Biochemist: The target is a pyridoxamine 5'-phosphate oxidase N-terminal domain-containing protein from Spirochaetota.

Target sequence: MDKYAVLNEVRSLIDEVKFGVLATVDADGYPHQRWMSPVLLPRFPGSLFCVTSEKFGKIAQLEKNPQVSWIFQSMGLDRVATVQGRVEIVRDPMLAAEVQEAIGPRLRVFWKYAEDPSKLVVLETTIEEYQFFAPLKSINEYVKAKAVSYES

Starting minibinder: SKKKKRILTITFTAKSGKELVIQADESYIPMFRIQAEANGFDLDFDKDITIKLTKSKRKKLNAMLENMLGLNLADFFGDDFEVTDEDERLN

Predicted structure:
Amino acid sequence: MDKYAVLNEVRSLIDEVKFGVLATVDADGYPHQRWMSPVLLPRFPGSLFCVTSEKFGKIAQLEKNPQVSWIFQSMGLDRVATVQGRVEIVRDPMLAAEVQEAIGPRLRVFWKYAEDPSKLVVLETTIEEYQFFAPLKSINEYVKAKAVSYES
Amino acid sequence: SKKKKRILTITFTAKSGKELVIQADESYIPMFRIQAEANGFDLDFDKDITIKLTKSKRKKLNAMLENMLGLNLADFFGDDFEVTDEDERLN
């Protein structure tokens, strides 16, 4: 399977399922996991973006241990994608607005008072490696993202 | 014609009267149900949900919201979310 076709399957699954599990590592080396709702932005083809609160309990862990893994699964478990990369906490209001706009009406988080400022920050995962697994189609592909992103 | 997706509204209400609102289309309901059940909540996702922040539910609600959306209730409610010795039964 062509590595660009693998990346397209990963991106398509992320858009389809809307949720993935983000795995992080604490200071003692223990993994932690939670569901997150990331989006893809066309002008950043090598990254996943999600919004989180400033006091998200794992922000300090991510600042110390930025290497992460994501897993995404179709509802029928017939397609699985994994992404490995590094997370950066981006405190850029313009990027946060762009991410929120890309999420659109499917997910909104706000105070009832319309003028309260958002306390959301962006988690940007830069993709370093990815896998697409569809066993019923005999697909199990693993790719390093730099071989794709830099040559186009 | 295709059906419009339903928007689910979940409102978290603090003792101060502050409210955090989460609006999500129905595609989020399966994951919200899993997280609610995993944290011991029996929520009816066929209607909009209002959840009062209480001492007994505060840690579980925060764990649910962090695991579900990467949000921390303290960012939105501050000290209203602090654990106290008050009666923990939901009213």
């Amino acid at each position: 399977m062509d590595k660009y076709a693998v990346l397209n399957e990963v991106r398509s699954l992320i858009d389809e399922v809307k949720f993935g599990v983000l795995a992080t590592v604490d200071a003692d080396g223990y993994p932690h996991q939670r569901w997150m709702s990331p989006v893809l932005l066309p002008r950043f083809p090598g990254s996943l973006f999600c919004v989180t609160s400033e006091k998200f309990g794992k922000i300090a862990q991510l600042e110390k241990n930025p290497q992460v893994s994501w897993i995404f699964q179709s509802m029928g478990l017939d397609r699985v994608a994994t992404v490995q990369g590094r997370v950066e906490i981006v405190r850029d209001p313009m990027l946060a607005a762009e991410v929120q706009e890309a999420i659109g009406p499917r997910l909104r988080v706000f105070w009832k008072y319309a003028e309260d400022p958002s306390k959301l920050v962006v988690l940007e995962t830069t993709i370093e490696e990815y896998q697409f697994f569809a066993p019923l189609k005999s697909i199990n592909e693993y790719v390093k993202a730099k071989a794709v992103s830099y040559e186009s | 014609s295709k059906k419009k997706k339903r928007i689910l509204t979940i409102t978290f209400t603090a003792k101060s009267g502050k409210e955090l609102v989460i609006q999500a289309d129905e595609s989020y309901i399966p994951m919200f149900r899993i997280q609610a059940e995993a944290n011991g909540f029996d929520l009816d996702f066929d209607k909009d949900i209002t959840i009062k922040l209480t001492k007994s539910k505060r840690k579980k609600l925060n764990a649910m919201l962090e695991n579900m959306l990467g949000l921390n209730l303290a960012d939105f409610f501050g000290d209203d979310f602090e654990v106290t010795d008050e009666d923990e039964r939901l009213n």

Structural biologist: All structures and binding effects here are computed predictions, not measurements.

Biochemist: Step one is Q23E. The binder's Gln23, on strand 2, pairs its backbone with the target's Arg108 and lies against Phe110. Is the substitution predicted to be deleterious to binding?

Structural biologist: No, it is predicted to be neutral, so the baseline, our best design so far, stays. Glu23 keeps both contacts and adds a salt bridge to Arg108, perhaps offset by the cost of desolvating the charges.

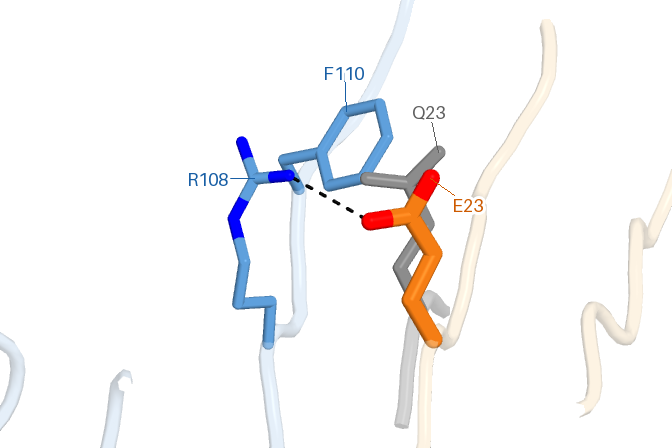
Q23E beside the target's Arg108 and Phe110, with the old side chain gray, the new one orange and target residues blue. The close-ups each come from a single predicted structure, whose polar contacts are dashed; the text counts only contacts that most of the models share.

Biochemist: Next are E66K and L71F together. Glu66, on helix 2, hydrogen-bonds to the target's Gly57 backbone, while Leu71, in a loop, rests on Thr52, Ser53 and Val109. Is the variant predicted to bind less well than the baseline?

Structural biologist: Yes, weaker binding is predicted, with no reliable placement on the target. Lysine cannot accept a hydrogen bond as glutamate does, and phenylalanine may be too bulky, but the two effects cannot be separated.

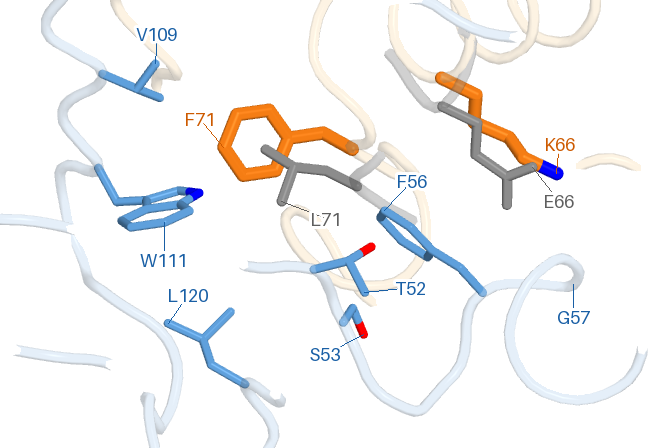
L71F and E66K, with target residues including Thr52, Ser53, Gly57 and Val109.

Biochemist: Leu69, on helix 2, touches the target's Leu107. If you tried L69R, what would you anticipate?

Structural biologist: A decline in predicted binding, and an uncertain pose. A charged side chain is probably a poor partner for the target's leucine.

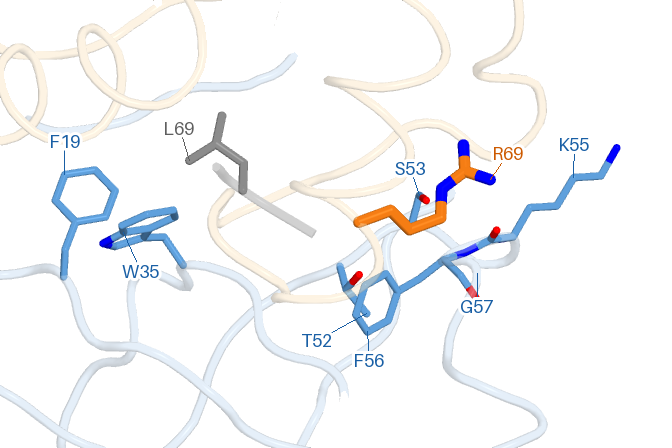
L69R laid onto the earlier design's pose, with target residues including Phe19, Trp35 and Thr52.

Biochemist: Glu19, on strand 2, lies along the target's Lys112 and shares a backbone hydrogen bond with it. Is E19N deleterious?

Structural biologist: Yes, it is predicted to be, and the complex is poorly defined. Asparagine is shorter, lacks a charge to complement the lysine and is less suited to strands, any of which could matter.

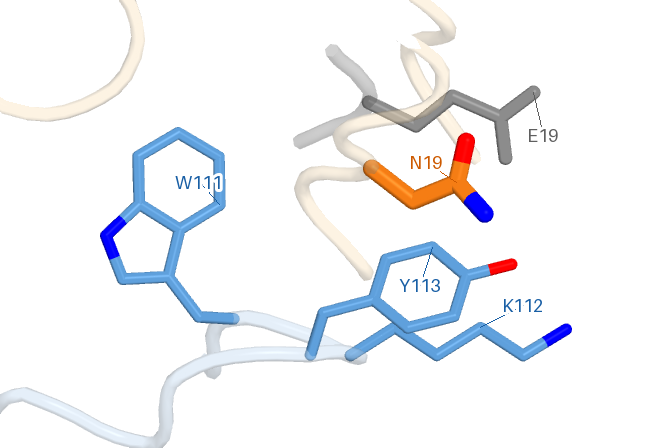
E19N with the target's Trp111, Lys112 and Tyr113.

Biochemist: The loop residue Asn72 hydrogen-bonds to the target's Ser53 and Lys55, and also leans on Lys55. Would N72R be expected to bind less well?

Structural biologist: Yes, weaker binding is expected, and no dependable pose emerges. Arginine may be repelled by Lys55.

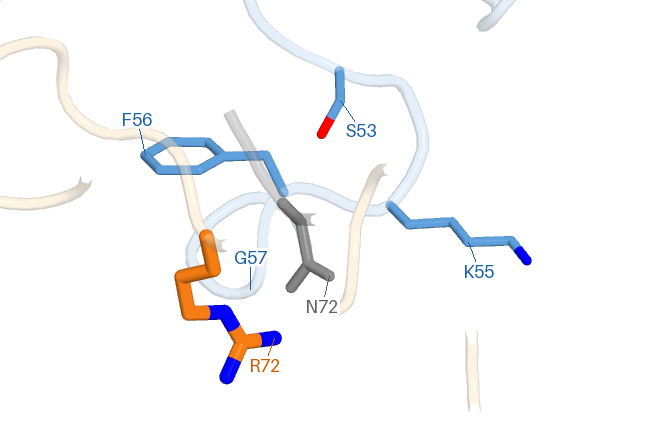
N72R with the target's Ser53, Lys55, Phe56 and Gly57.

Biochemist: Met31, on helix 1, sits against the target's Phe19 and Trp35. What would you anticipate from M31Q?

Structural biologist: An improvement in predicted binding, so this becomes the baseline. Gln31 touches only Trp35. Elsewhere, the binder's Lys18 and Leu20 reach the target's Trp111, and Leu20 also meets Val109, while Tyr28 loses the target's Leu107 and Leu71 loses Val109. The gain may reflect this resettling, since the local contacts do not explain it.

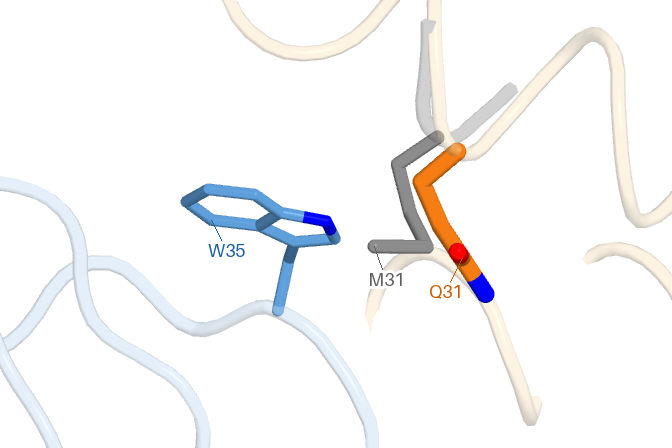
M31Q by the target's Trp35, with the old binder laid onto the new pose.

Biochemist: On this baseline, Gln23 has a side-chain hydrogen bond to the target's Arg108, besides its backbone pairing and its contact with Phe110. Is Q23E deleterious here?

Structural biologist: Yes, severely so in the prediction, which finds no convincing pose. The contacts do not explain why a previously neutral substitution now costs so much, and the baseline stays.

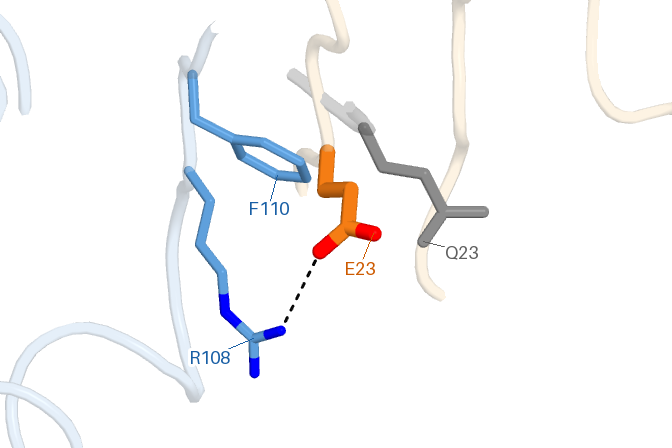
Q23E with the target's Arg108 and Phe110.

Biochemist: Now Q23E comes with Q35E. Gln23 has those same contacts, and Gln35, on helix 1, has no consistent partner. Is weaker binding predicted?

Structural biologist: No, better binding is predicted, and both substitutions enter the baseline. Glu23 keeps its backbone pairing and Phe110 contact and forms a salt bridge with Arg108, while Glu35 only grazes the target's Trp35. The binder's Gly70 gains a backbone hydrogen bond to Trp35, and Glu66 loses touch with the target's Phe56. Given the previous step, Q35E makes the difference when Glu23 is present, though its faint contact hardly explains why, and its effect alone is unknown.

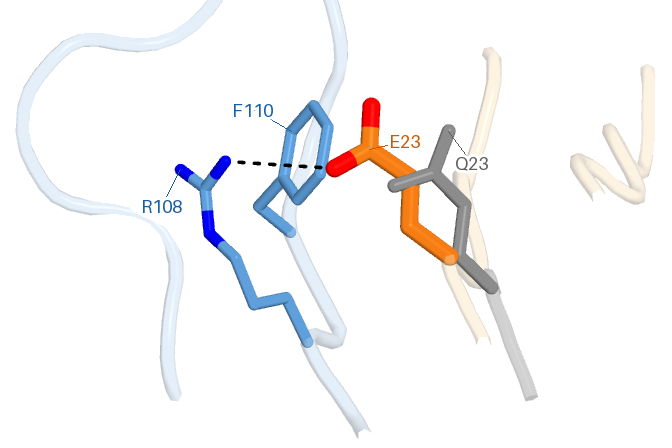
Q23E from the paired substitution, with the target's Arg108 and Phe110.

Biochemist: Leu20, on strand 2, contacts the target's Val109 and Trp111. Tyr28, on helix 1, meets Phe19, Arg106 and Leu107 and hydrogen-bonds to Ser37. What would you anticipate from L20W with Y28F?

Structural biologist: A steep decline in predicted binding, with the pose left unresolved. Tryptophan may crowd the strand, and phenylalanine lacks the hydroxyl that reaches Ser37. Either or both could be responsible.

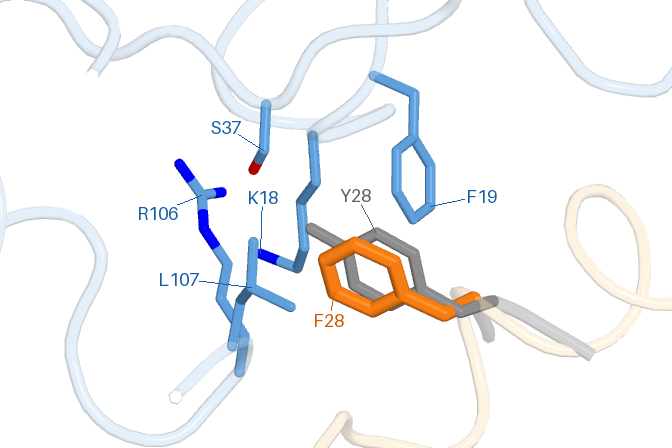
Y28F with the target's Lys18, Phe19, Ser37, Arg106 and Leu107.

Biochemist: Leu71 rests on the target's Thr52, Ser53 and Val109 in the current baseline. Is L71I deleterious?

Structural biologist: Yes, predicted binding is far weaker, and the placement is unreliable. Isoleucine is the same size but branches nearer the backbone, so shape probably matters here as well as hydrophobicity.

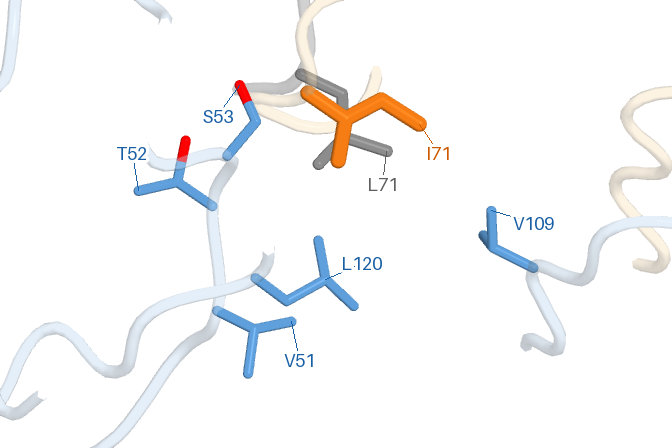
L71I with the target's Val51, Thr52, Ser53, Val109 and Leu120.

Biochemist: Glu23 has its backbone bond and salt bridge to the target's Arg108, and lies on Phe110. Would E23L be expected to bind less well?

Structural biologist: Yes, much weaker binding is predicted, without a settled pose. Leucine might suit Phe110, but its side chain offers Arg108 no polar partner, which both glutamine and glutamate can provide.

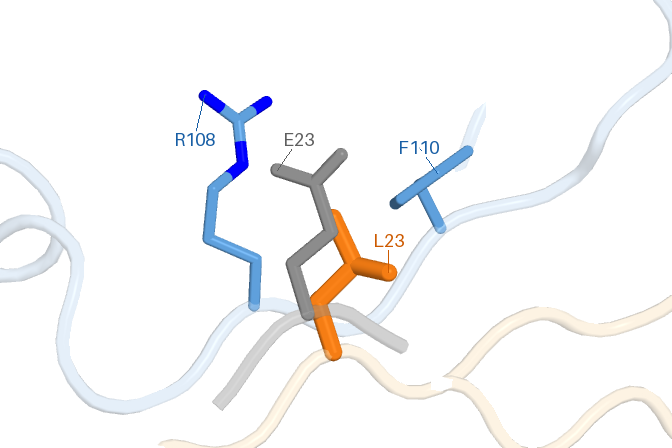
E23L with the target's Arg108 and Phe110.

Biochemist: Asp75, on helix 3, nestles against the target's Ser53 and Lys55, hydrogen-bonding to the serine and to the lysine's backbone. If you tried D75N, what would you anticipate?

Structural biologist: A large drop in modelled binding, and no trustworthy arrangement of the pair. Asparagine has nearly the same shape, so this site probably needs the carboxylate, with its negative charge and two accepting oxygens.

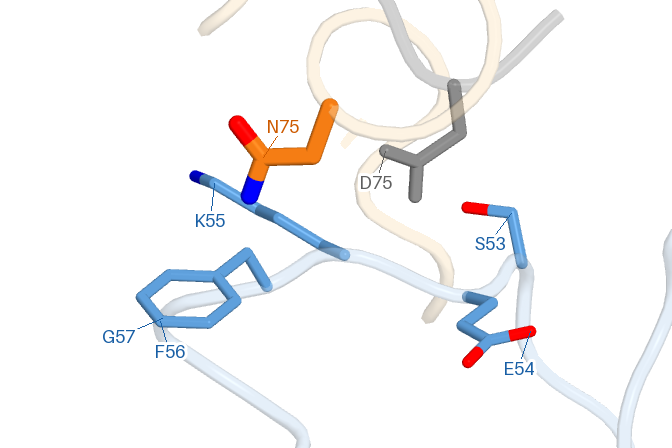
D75N laid onto the earlier design's pose, with the target's Ser53, Glu54, Lys55, Phe56 and Gly57.

Biochemist: Leu69 still touches the target's Leu107. Is L69K deleterious?

Structural biologist: Yes, strongly, according to the prediction, and the pose is doubtful. As with arginine, the likely problem is a positive charge at a hydrophobic contact.

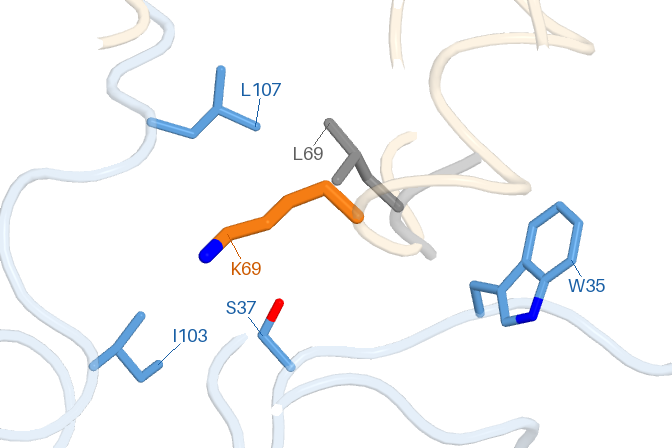
L69K with the target's Trp35, Ser37, Ile103 and Leu107.

Biochemist: Gln31 now lies against both Phe19 and Trp35 of the target. Is the reversion, Q31M, predicted to bind less well?

Structural biologist: No, better binding is expected, and it becomes the baseline. Met31 touches the same two rings. The binder's Asp75 gains a hydrogen bond to the target's Glu54 backbone, while Gly70 loses its bond to Trp35. Methionine plausibly suits aromatic neighbours, but glutamine is favored before Glu23 and Glu35 arrive, so the preference seems to depend on the rest of the binder.

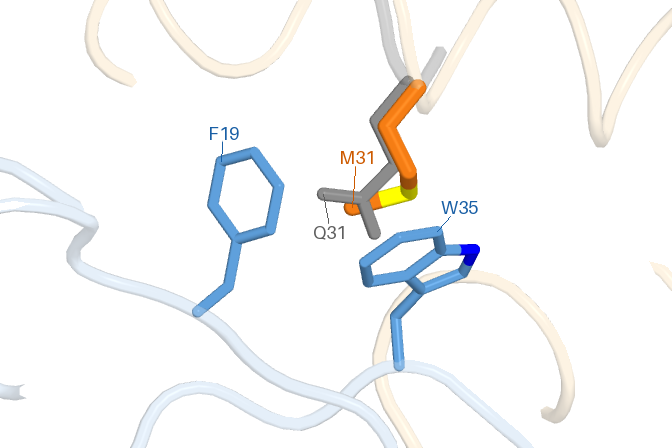
Q31M with the target's Phe19 and Trp35.

Biochemist: Asn72 bonds through its backbone to the target's Ser53 and leans on Lys55. What would you anticipate from N72Y?

Structural biologist: Essentially no change in predicted binding, so the baseline stays. Tyr72 keeps the backbone bond and trades Lys55 for Phe56. The binder's Tyr28 and Leu71 also settle against the target's Ser37 and Ser53, respectively. Since a large side chain fits, arginine's earlier cost more likely comes from charge than size.

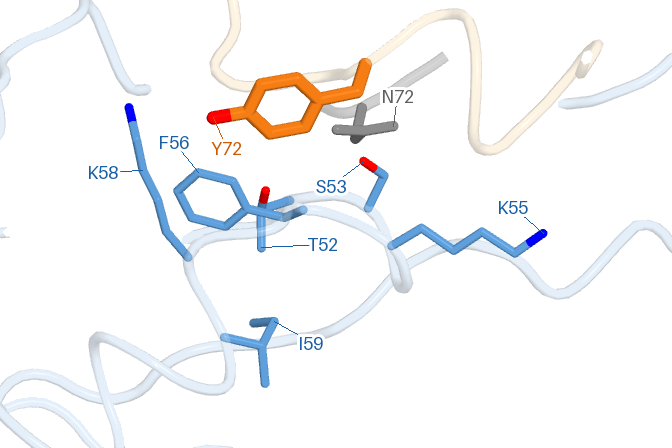
N72Y with target residues including Ser53, Lys55 and Phe56.

Biochemist: Which design is best overall?

Structural biologist: The baseline after Q31M, which differs from the start only by Q23E and Q35E. It is predicted to bind far better than the start, with a well-defined interface.

Final sequence: SKKKKRILTITFTAKSGKELVIEADESYIPMFRIEAEANGFDLDFDKDITIKLTKSKRKKLNAMLENMLGLNLADFFGDDFEVTDEDERLN

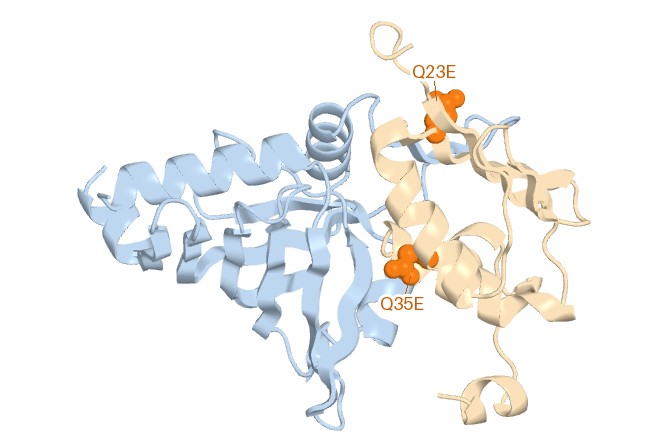
The whole final complex, with the target pale blue, the binder pale orange and the side chains that differ from the start as orange spheres.

Biochemist: So what does this target want from a binder?

Structural biologist: The predictions favor a strand whose residues 19, 21, 23 and 25 pair through the backbone with the target's Lys112, Phe110, Arg108 and Arg106. Acidic side chains complement the basic surface: in the final model, Glu19, Glu23 and Asp25 form salt bridges with the target's Lys112, Arg108 and Lys18. Glu23 is favored in the company of Glu35, which ends up hydrogen-bonded to the target's Trp35, and in that setting methionine is preferred at 31, against Phe19 and Trp35.

They also favor leucines at 69 and 71 for the target's Leu107 and Val109, and aspartate at 75 for Ser53 and the adjoining backbone. The binder's Leu20, Phe76 and Phe77 cover the target's Trp111, and Tyr28 bonds to Ser37, though none of these is varied alone. Position 72 accepts asparagine or tyrosine.

The predictions argue against positive charge at 69 or 72, asparagine at 19 or 75, leucine at 23 and isoleucine at 71, and against the pairs E66K with L71F and L20W with Y28F. They also warn that a substitution's effect can reverse as the rest of the binder changes.